# Notebook: a three-helix patch on a DUF4143 domain protein

Target: DUF4143 domain-containing protein, from *Pyrococcus furiosus*. MLTLTFLHNDGVKDTGHRIENIVALELLRRKYYQEPRLEIRYWMDSKGEVDFVVLTGFEVKELIQVSYSIDDIETKQREVGALLRASRLLKCNNLTVVTWDYEGTEVYKGKRVRFVPLWKWLLG

Starting design, a 66-residue minibinder and the first current lead: QIQERLELFIDFVMESPEMWKKFLKLVKKYAPDIDEKKLEKMSEKEKRQFFSQILKKMAEKELEKQ

Predicted starting complex, target first:
């Protein structure tokens, strides 16, 4: 079972972890106020991880990666690679990367990955 | 509901000077007439109210595109 525990320890100045905390809090708000049957989980394999797996019952509805910046191509490939592997195993093609300010839709191995800025993801 | 999300985002931005600077660059796309000197003189409460209104307008504009 994936935990819903927030990383509220803000002693770390890693902006990526802070964005992860914001996303976690918003997903819990959606669960509490709108969709009580949502489950928010975490996925990992030997090569990496996906920060959030959003599911209802047996259906995985969305896979969410958090990355402050995707300017570094190696970082981008690693983050997207994990999403693609999780997508295949969990049979979910709703793939989202929450970033600070990059917005776009890109296609990798026939699958669409949406890049959404935090402010837009949170408020939209 | 949206107010809670606005405050969450604003708390995040106001936690560090680095995020503050990045946020100002983002906001200037939607409100290019912002005077940074005027912002520096605002209290924390005034800044929160000001940016809350701007973020609401940004979100409204995005909904209009849909």
């Amino acid at each position: 079972m994936l935990t819903l525990t927030f990383l509220h320890n803000d002693g770390v100045k890693d902006t990526g972890h802070r964005i992860e905390n914001i996303v976690a809090l918003e997903l819990l708000r959606r669960k509490y106020y709108q969709e009580p049957r949502l489950e928010i989980r975490y996925w990992m394999d030997s090569k990496g991880e996906v920060d959030f797996v959003v599911l209802t019952g047996f259906e995985v509805k969305e896979l969410i990666q958090v990355s402050y910046s995707i300017d570094d191509i190696e970082t981008k490939q690693r983050e997207v690679g994990a999403l693609l592997r999780a997508s295949r195993l969990l049979k979910c093609n709703n793939l989202t990367v929450v970033t600070w300010d990059y917005e776009g839709t890109e296609v990798y191995k026939g699958k669409r990955v949406r890049f959404v800025p935090l402010w837009k993801w949170l408020l939209g | 509901q949206i107010q809670e999300r606005l405050e969450l985002f604003i708390d995040f931005v106001m936690e560090s000077p680095e995020m503050w600077k990045k946020f100002l660059k983002l906001v200037k796309k939607y409100a290019p007439d912002i005077d940074e000197k005027k912002l520096e003189k605002m209290s924390e409460k005034e800044k929160r109210q000001f940016f809350s209104q701007i973020l609401k307008k940004m979100a409204e504009k995005e909904l209009e595109k849909q």

Structures and binding effects alike were computed, not measured; however plausible they look, they remain predictions.

## Helix 1 and its neighbours

Scoring F12D, a swap in the middle of binder helix 1, suggested poorer binding to the target. F12 had lain against target residues R18, I19, I22, W100 and L118. D12 kept only R18 and I22, adding a salt bridge to R18. A small charged side chain probably cannot replace a broad aromatic one among greasy neighbours, even with that new bridge. The starting design stayed the current lead.

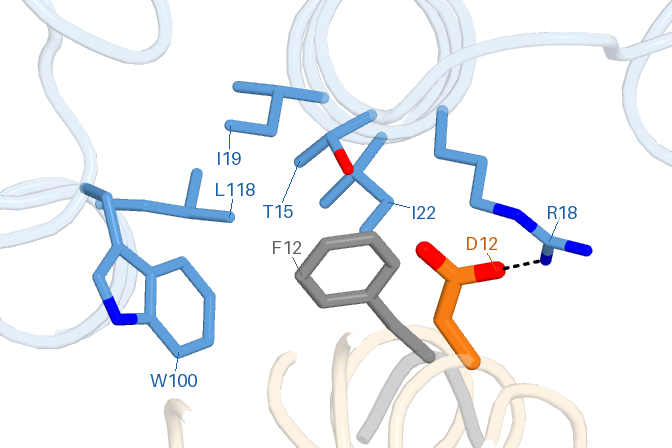
Close-up of F12D, with the old side chain gray, the new one orange, and the target's T15, R18, I19, I22, W100 and L118 blue. Here and below, any dashes link polar atoms that lie close in one sampled model; the text follows the consensus of the predictions, so the two can differ.

Note on Q1W + E15Q + M19L + E62Q: predicted binding went down. This mutant changed the binder's leading loop, helix 1, helix 2 and helix 4. In the current lead, E15 and E62 formed salt bridges with the target's R18 and K120, M19 touched T15 and W100, and Q1 only grazed R29. The model could not place the mutant reliably, so its new contacts are unknown. Both glutamines are neutral and could not keep the salt bridges, a possible reason, but the four swaps cannot be separated. The lead did not change.

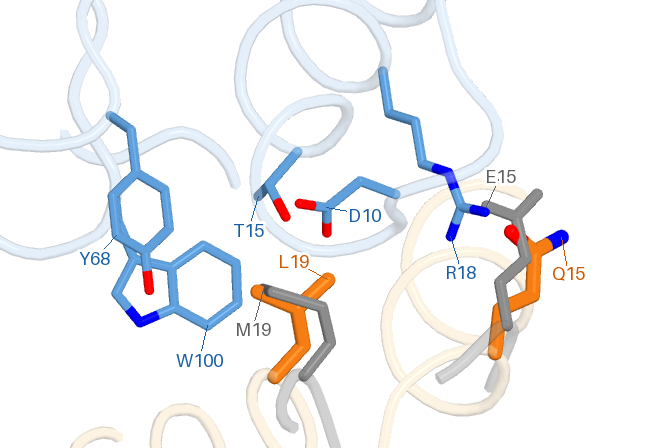
Close-up of M19L and E15Q, with the target's D10, T15, R18, Y68 and W100.

Provided R5M was present, near the start of helix 1, the binder's hold on the target was expected to loosen. R5 had rested on E26, R29 and L122 and hydrogen-bonded to the backbone of L122, despite sitting near the like charge of R29. M5 kept all three packing contacts but lost the hydrogen bond, which its side chain cannot make. That loss may explain the result, though the binder's L55 also let go of the target's L123. R5 stayed in the lead.

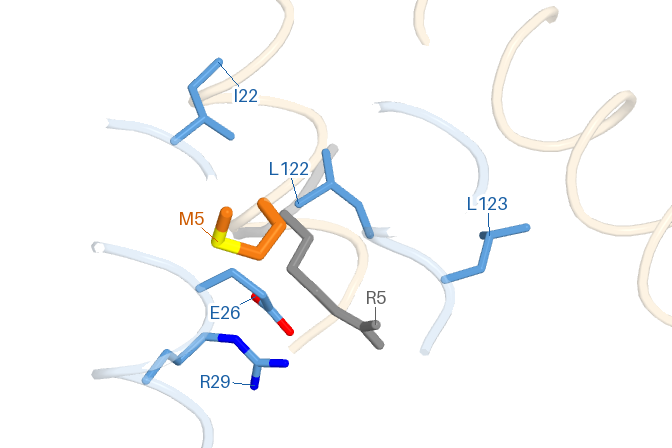
Close-up of R5M, with the target's I22, E26, R29, L122 and L123.

Carrying R5F + E15K + M19L + A59Q, the binder was probably a much weaker binder than the current lead. The swaps fell on helices 1, 2 and 4. Before them, R5 held the L122 backbone, E15 bridged to R18, M19 packed against T15 and W100, and A59 made slight contact with W119. No dependable pose came back for the mutant. K15 would place a positive charge where E15 had met the positive R18, a likely problem, but the blame cannot be divided among four swaps. None was carried forward.

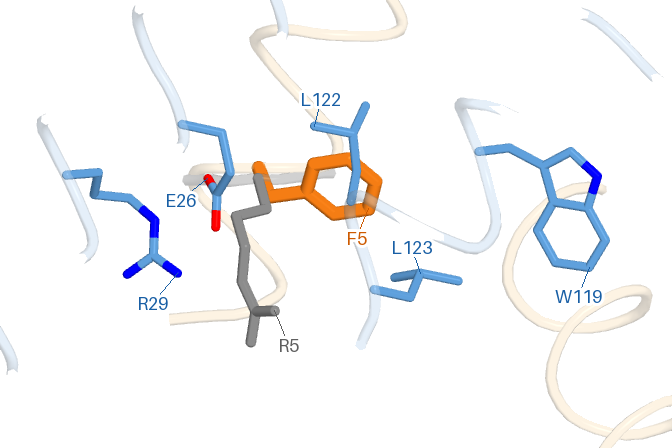
Close-up of R5F, with the target's E26, R29, W119, L122 and L123.

## The aromatic patch around W100 and W119

Scoring F9M + M19E + K22R + L55E suggested much poorer binding to the target. In the lead, F9 on helix 1 covered W100, L118, W119 and L122; on helix 2, M19 touched T15 and W100, while K22 packed on W100 and Y68 and hydrogen-bonded to Y68. L55, on helix 4, met L123. The mutant's pose was too uncertain to read. Two of the swaps put acids in place of greasy side chains, which may have hurt, but no single swap was isolated. The lead stood.

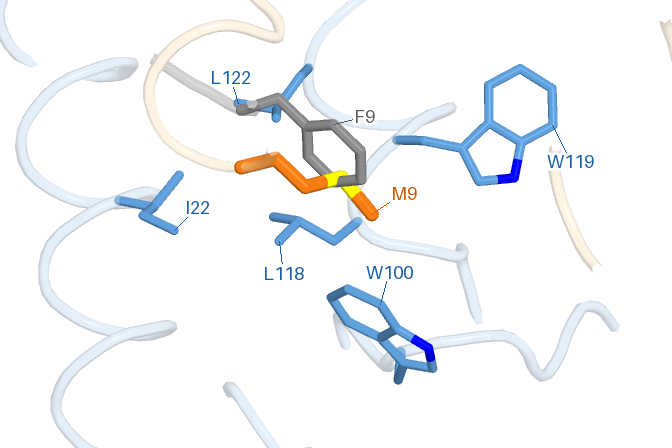
Close-up of F9M, with the target's I22, W100, L118, W119 and L122.

Note on R5W + E15Q + K22V + A59Y: predicted binding went down sharply. Here helices 1, 2 and 4 changed together. The swaps removed side chains that had hydrogen-bonded to L122's backbone (R5), bridged to R18 (E15) and hydrogen-bonded to Y68 (K22); A59 had made only light contact with W119. With no reliable pose, the replacements' contacts cannot be described. Losing three polar partners at once is a plausible reason, not a proven one. The lead was kept.

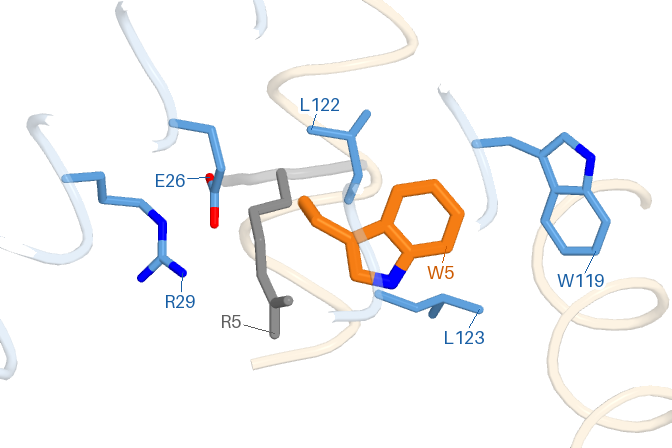
Close-up of R5W, with the target's E26, R29, W119, L122 and L123.

Provided Q1F + L8F + F12I + K22V were present, the binder's hold on the target was expected to loosen greatly. L8, on helix 1, had packed on I22 and L25, one turn before F12 with its five target contacts. K22 had served W100 and Y68 from helix 2, and Q1 had brushed R29. The mutant again lacked a trustworthy pose. L8F enlarges a side chain and F12I shrinks one, so the fit may have suffered, but the swaps were not tested apart. The lead remained as it was.

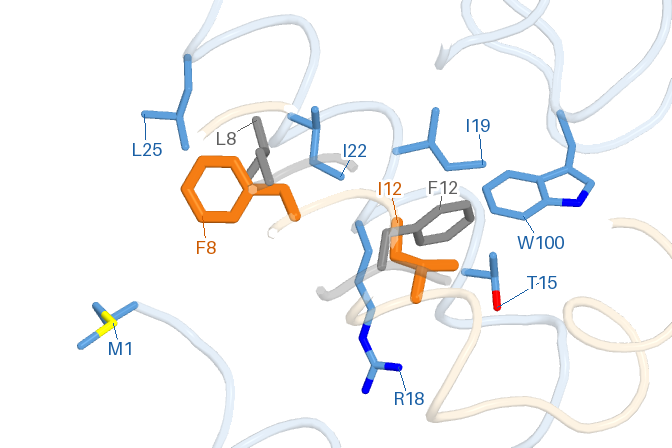
Close-up of F12I and L8F, with the target's M1, T15, R18, I19, I22, L25 and W100.

Carrying F9D, a lone swap on helix 1, the binder was probably a much weaker binder than the current lead. F9 had packed on W100, L118, W119 and L122, a largely greasy surface. The mutant's pose was not dependable, so D9 cannot be assigned contacts. A small acid is likely a poor substitute for an aromatic ring there. F9 stayed.

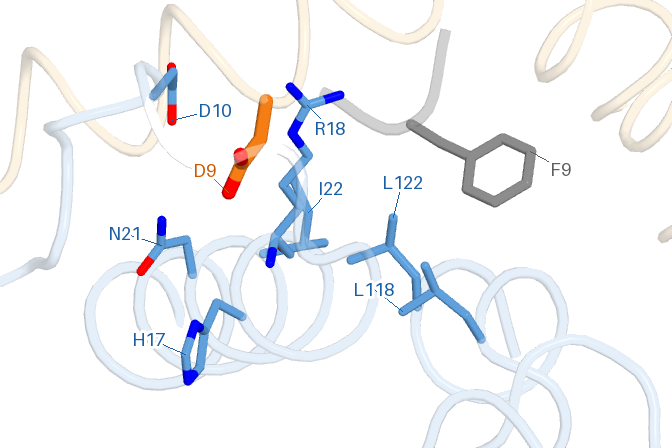
Close-up of F9D, with the mutant laid onto the earlier design's pose and the target's D10, H17, R18, N21, I22, L118 and L122.

## Helix 2 and the outer contacts

Scoring E18Y + K22E + L26Q + E62S suggested better binding to the target. Three swaps sat on helix 2 and one on helix 4. Y18 gained a faint touch on Y68, where E18 had no steady contact. E22 kept W100 but gave up K22's hydrogen bond to Y68. Q26 replaced L26's packing on W119 with hydrogen bonds to W119 and to the backbone of W100, plus packing on W100 and D101. S62 exchanged a salt bridge with K120 for a hydrogen bond, and the binder's F23 now reached W119. Q26's polar side chain offers a plausible reason, but the credit is shared. All four swaps went into the new current lead.

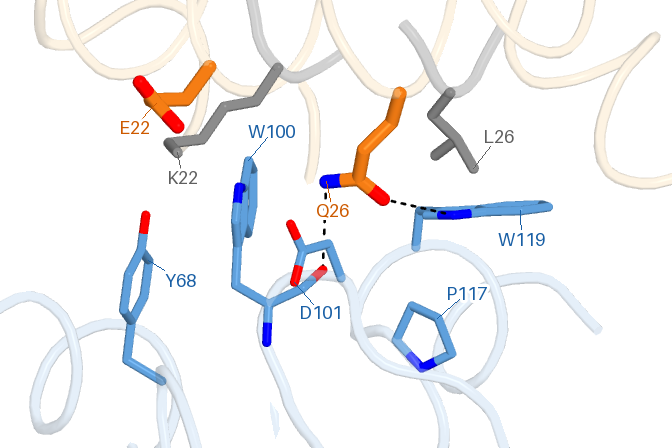
Close-up of L26Q and K22E, with the target's Y68, W100, D101, P117 and W119.

Note on Q1S, in the leading loop: predicted binding went down. Both Q1 and the smaller S1 only skimmed R29. The one other recorded change was F23 losing its contact with W119, some distance away. These contacts do not really explain the result. Q1 was retained.

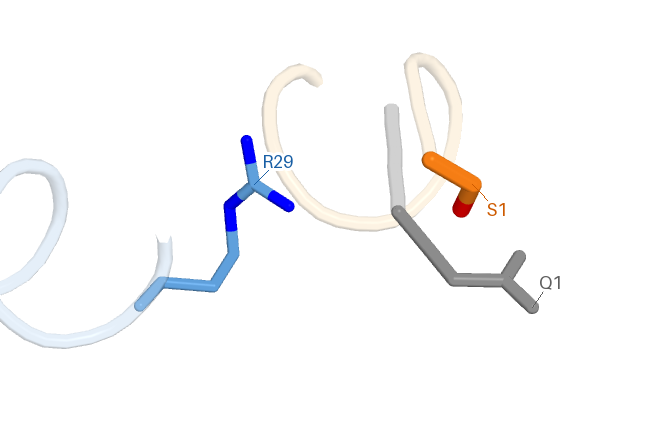
Close-up of Q1S, with the target's R29.

Provided E15D was present on helix 1, the binder's hold on the target was expected to loosen. D15 kept the salt bridge to R18 but lost the packing that E15 had made on it. The shorter side chain probably covers R18 less well. Elsewhere, Y18 gained a hydrogen bond to Y68 while F23 lost W119. The lead still carried E15.

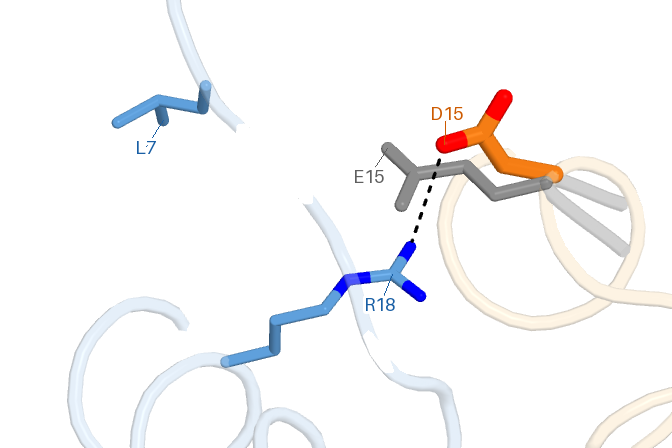
Close-up of E15D, with the target's L7 and R18.

Carrying E22Q on helix 2, the binder was probably a much weaker binder than the current lead. Yet Q22 kept E22's packing on W100 and added a hydrogen bond to Y68. Q1 and Y18 also gained hydrogen bonds, to the target's Q34 and Y68, while F23 lost W119. The contact list does not account for so large a drop; the loss of negative charge at position 22 may matter. E22 stayed in place.

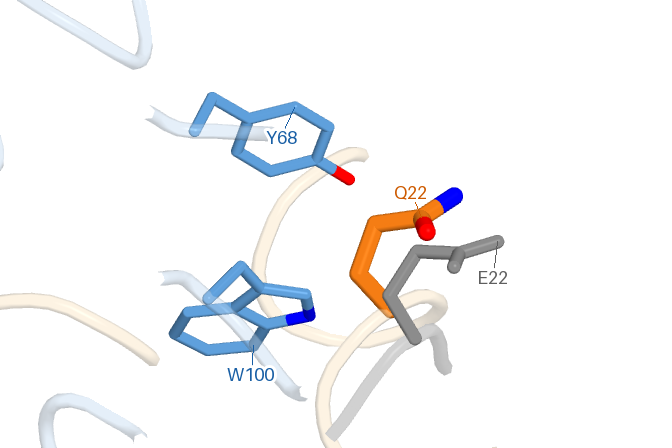
Close-up of E22Q, with the target's Y68 and W100.

## From the I22 pocket back to W100

Scoring L8I, on helix 1, suggested better binding to the target. L8 had packed on I22 and L25; I8 packed on I22 and R29. Around it, R5 gained a salt bridge with E26, S62 packed on W119 but lost its hydrogen bond to K120, and L63 reached G124. Isoleucine is as greasy as leucine, so the benefit may come from a slightly different fit. L8I joined the current lead.

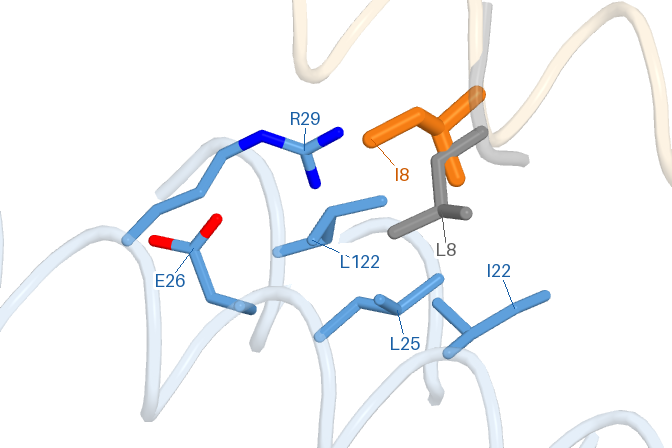
Close-up of L8I, with the target's I22, L25, E26, R29 and L122.

Note on E22D, on helix 2: predicted binding went up. D22 hydrogen-bonded to W100, where E22 had only packed against it. In exchange, I8 lost R29, M19 lost T15 and Q26 lost its packing on W100. The shorter acid keeps the negative charge, and its new hydrogen bond may outweigh those losses. D22 became part of the current lead.

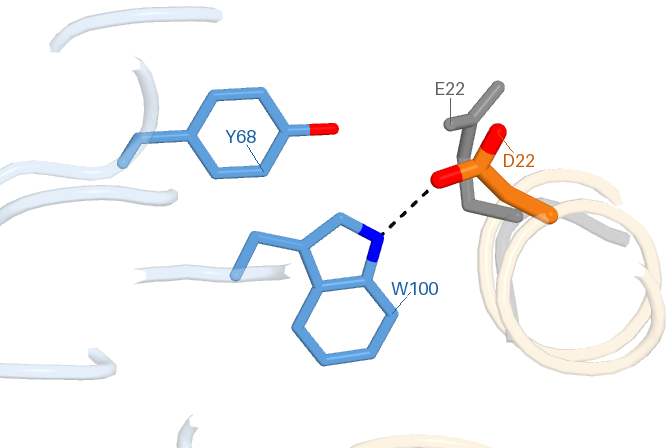
Close-up of E22D, with the target's Y68 and W100.

Provided R5Y + Q26Y + M58V + A59L were present, the binder's hold on the target was expected to loosen greatly. R5 had packed on E26 and L122 and bonded to L122's backbone. Q26 had hydrogen-bonded to W119 and the backbone of W100. On helix 4, M58 covered W119 and A59 touched L123. The mutant's placement could not be trusted. Bulkier side chains at 26 and 59 may have crowded the interface, but the swaps remain entangled. The lead was unchanged.

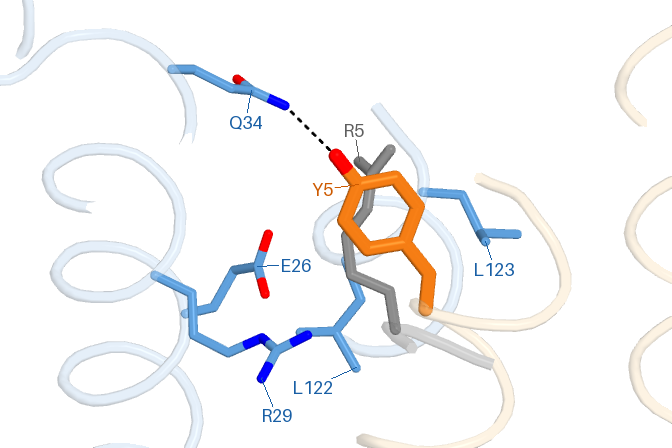
Close-up of R5Y, with the target's E26, R29, Q34, L122 and L123.

Carrying Q26L alone, on helix 2, the binder was probably a much weaker binder than the current lead. L26 packed on W100, D101 and W119, but both of Q26's hydrogen bonds disappeared. Leucine's side chain cannot form them, the likeliest reason. Helix 1 changed too: E4 lost its salt bridge with R29, I8 lost I22 and L25, and R5 came near the like charge of R30 while gaining L123. M19 regained T15. Q26 was kept.

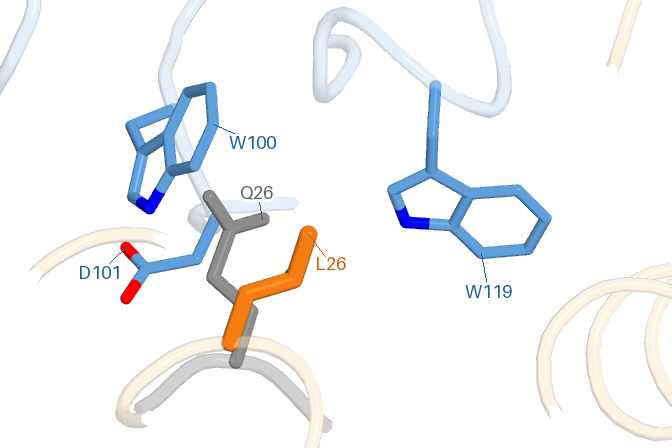
Close-up of Q26L, with the old binder laid onto the new pose and the target's W100, D101 and W119.

## The first turn of helix 1

Scoring E4P suggested essentially unchanged binding to the target. E4 had packed on R29 and formed a salt bridge with it; P4 had no steady target contact. D22 also came close to the like charge of D101. The uncharged proline gave up the bridge at no clear predicted cost, so that bridge may contribute little. E4 stayed in the current lead.

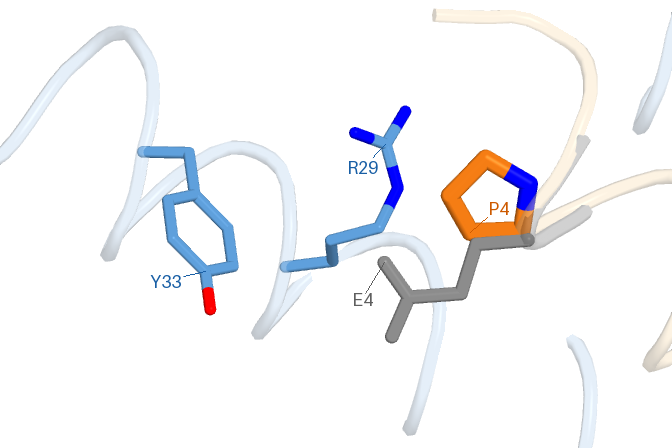
Close-up of E4P, with the target's R29 and Y33.

## The overall best design

The best design was the lead carrying E18Y + K22D + L26Q + E62S + L8I relative to the start. It was predicted to bind far better than the starting design, with a confidently modelled interface. QIQERLEIFIDFVMESPYMWKDFLKQVKKYAPDIDEKKLEKMSEKEKRQFFSQILKKMAEKSLEKQ

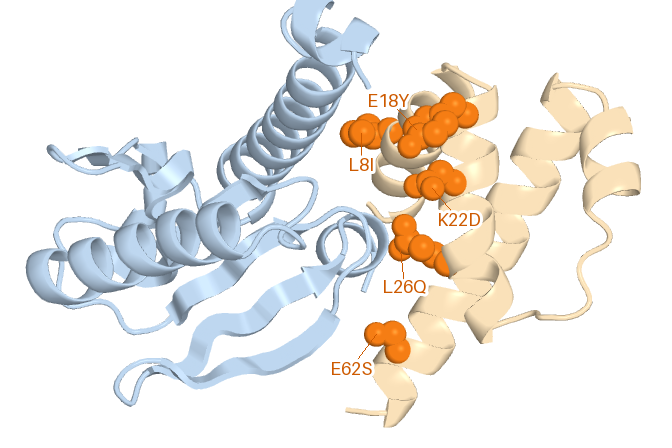
The whole final complex, with the target pale blue, the binder pale orange, and the side chains that differ from the start shown as orange spheres.

## What this target wants from a binder

The predictions favor aromatic side chains at positions 9 and 12 of helix 1, over the target's W100, L118 and neighbouring greasy residues. Aspartate failed to match phenylalanine at either position. Position 8 wants a greasy side chain, with isoleucine favored over leucine.

Polar groups matter around that core. R5 is favored over methionine, probably for its bond to L122's backbone; its aromatic replacements were tried only in bundles. E15 suits R18 better than the shorter aspartate. On helix 2, position 22 favors an acid, aspartate over glutamate, while neutral glutamine is best avoided. Q26 should keep its hydrogen bonds near W100 and W119, since leucine alone was predicted to cost a great deal.

Some lessons stay open. Y18 and S62 arrived together with other swaps, so their own worth is unknown, as is that of most changes at 19, 55, 58 and 59. Q1 was favored over serine without a clear reason, and position 4 appears tolerant. Overall, the predictions favor keeping the greasy center intact and matching charge and hydrogen bonds at its rim.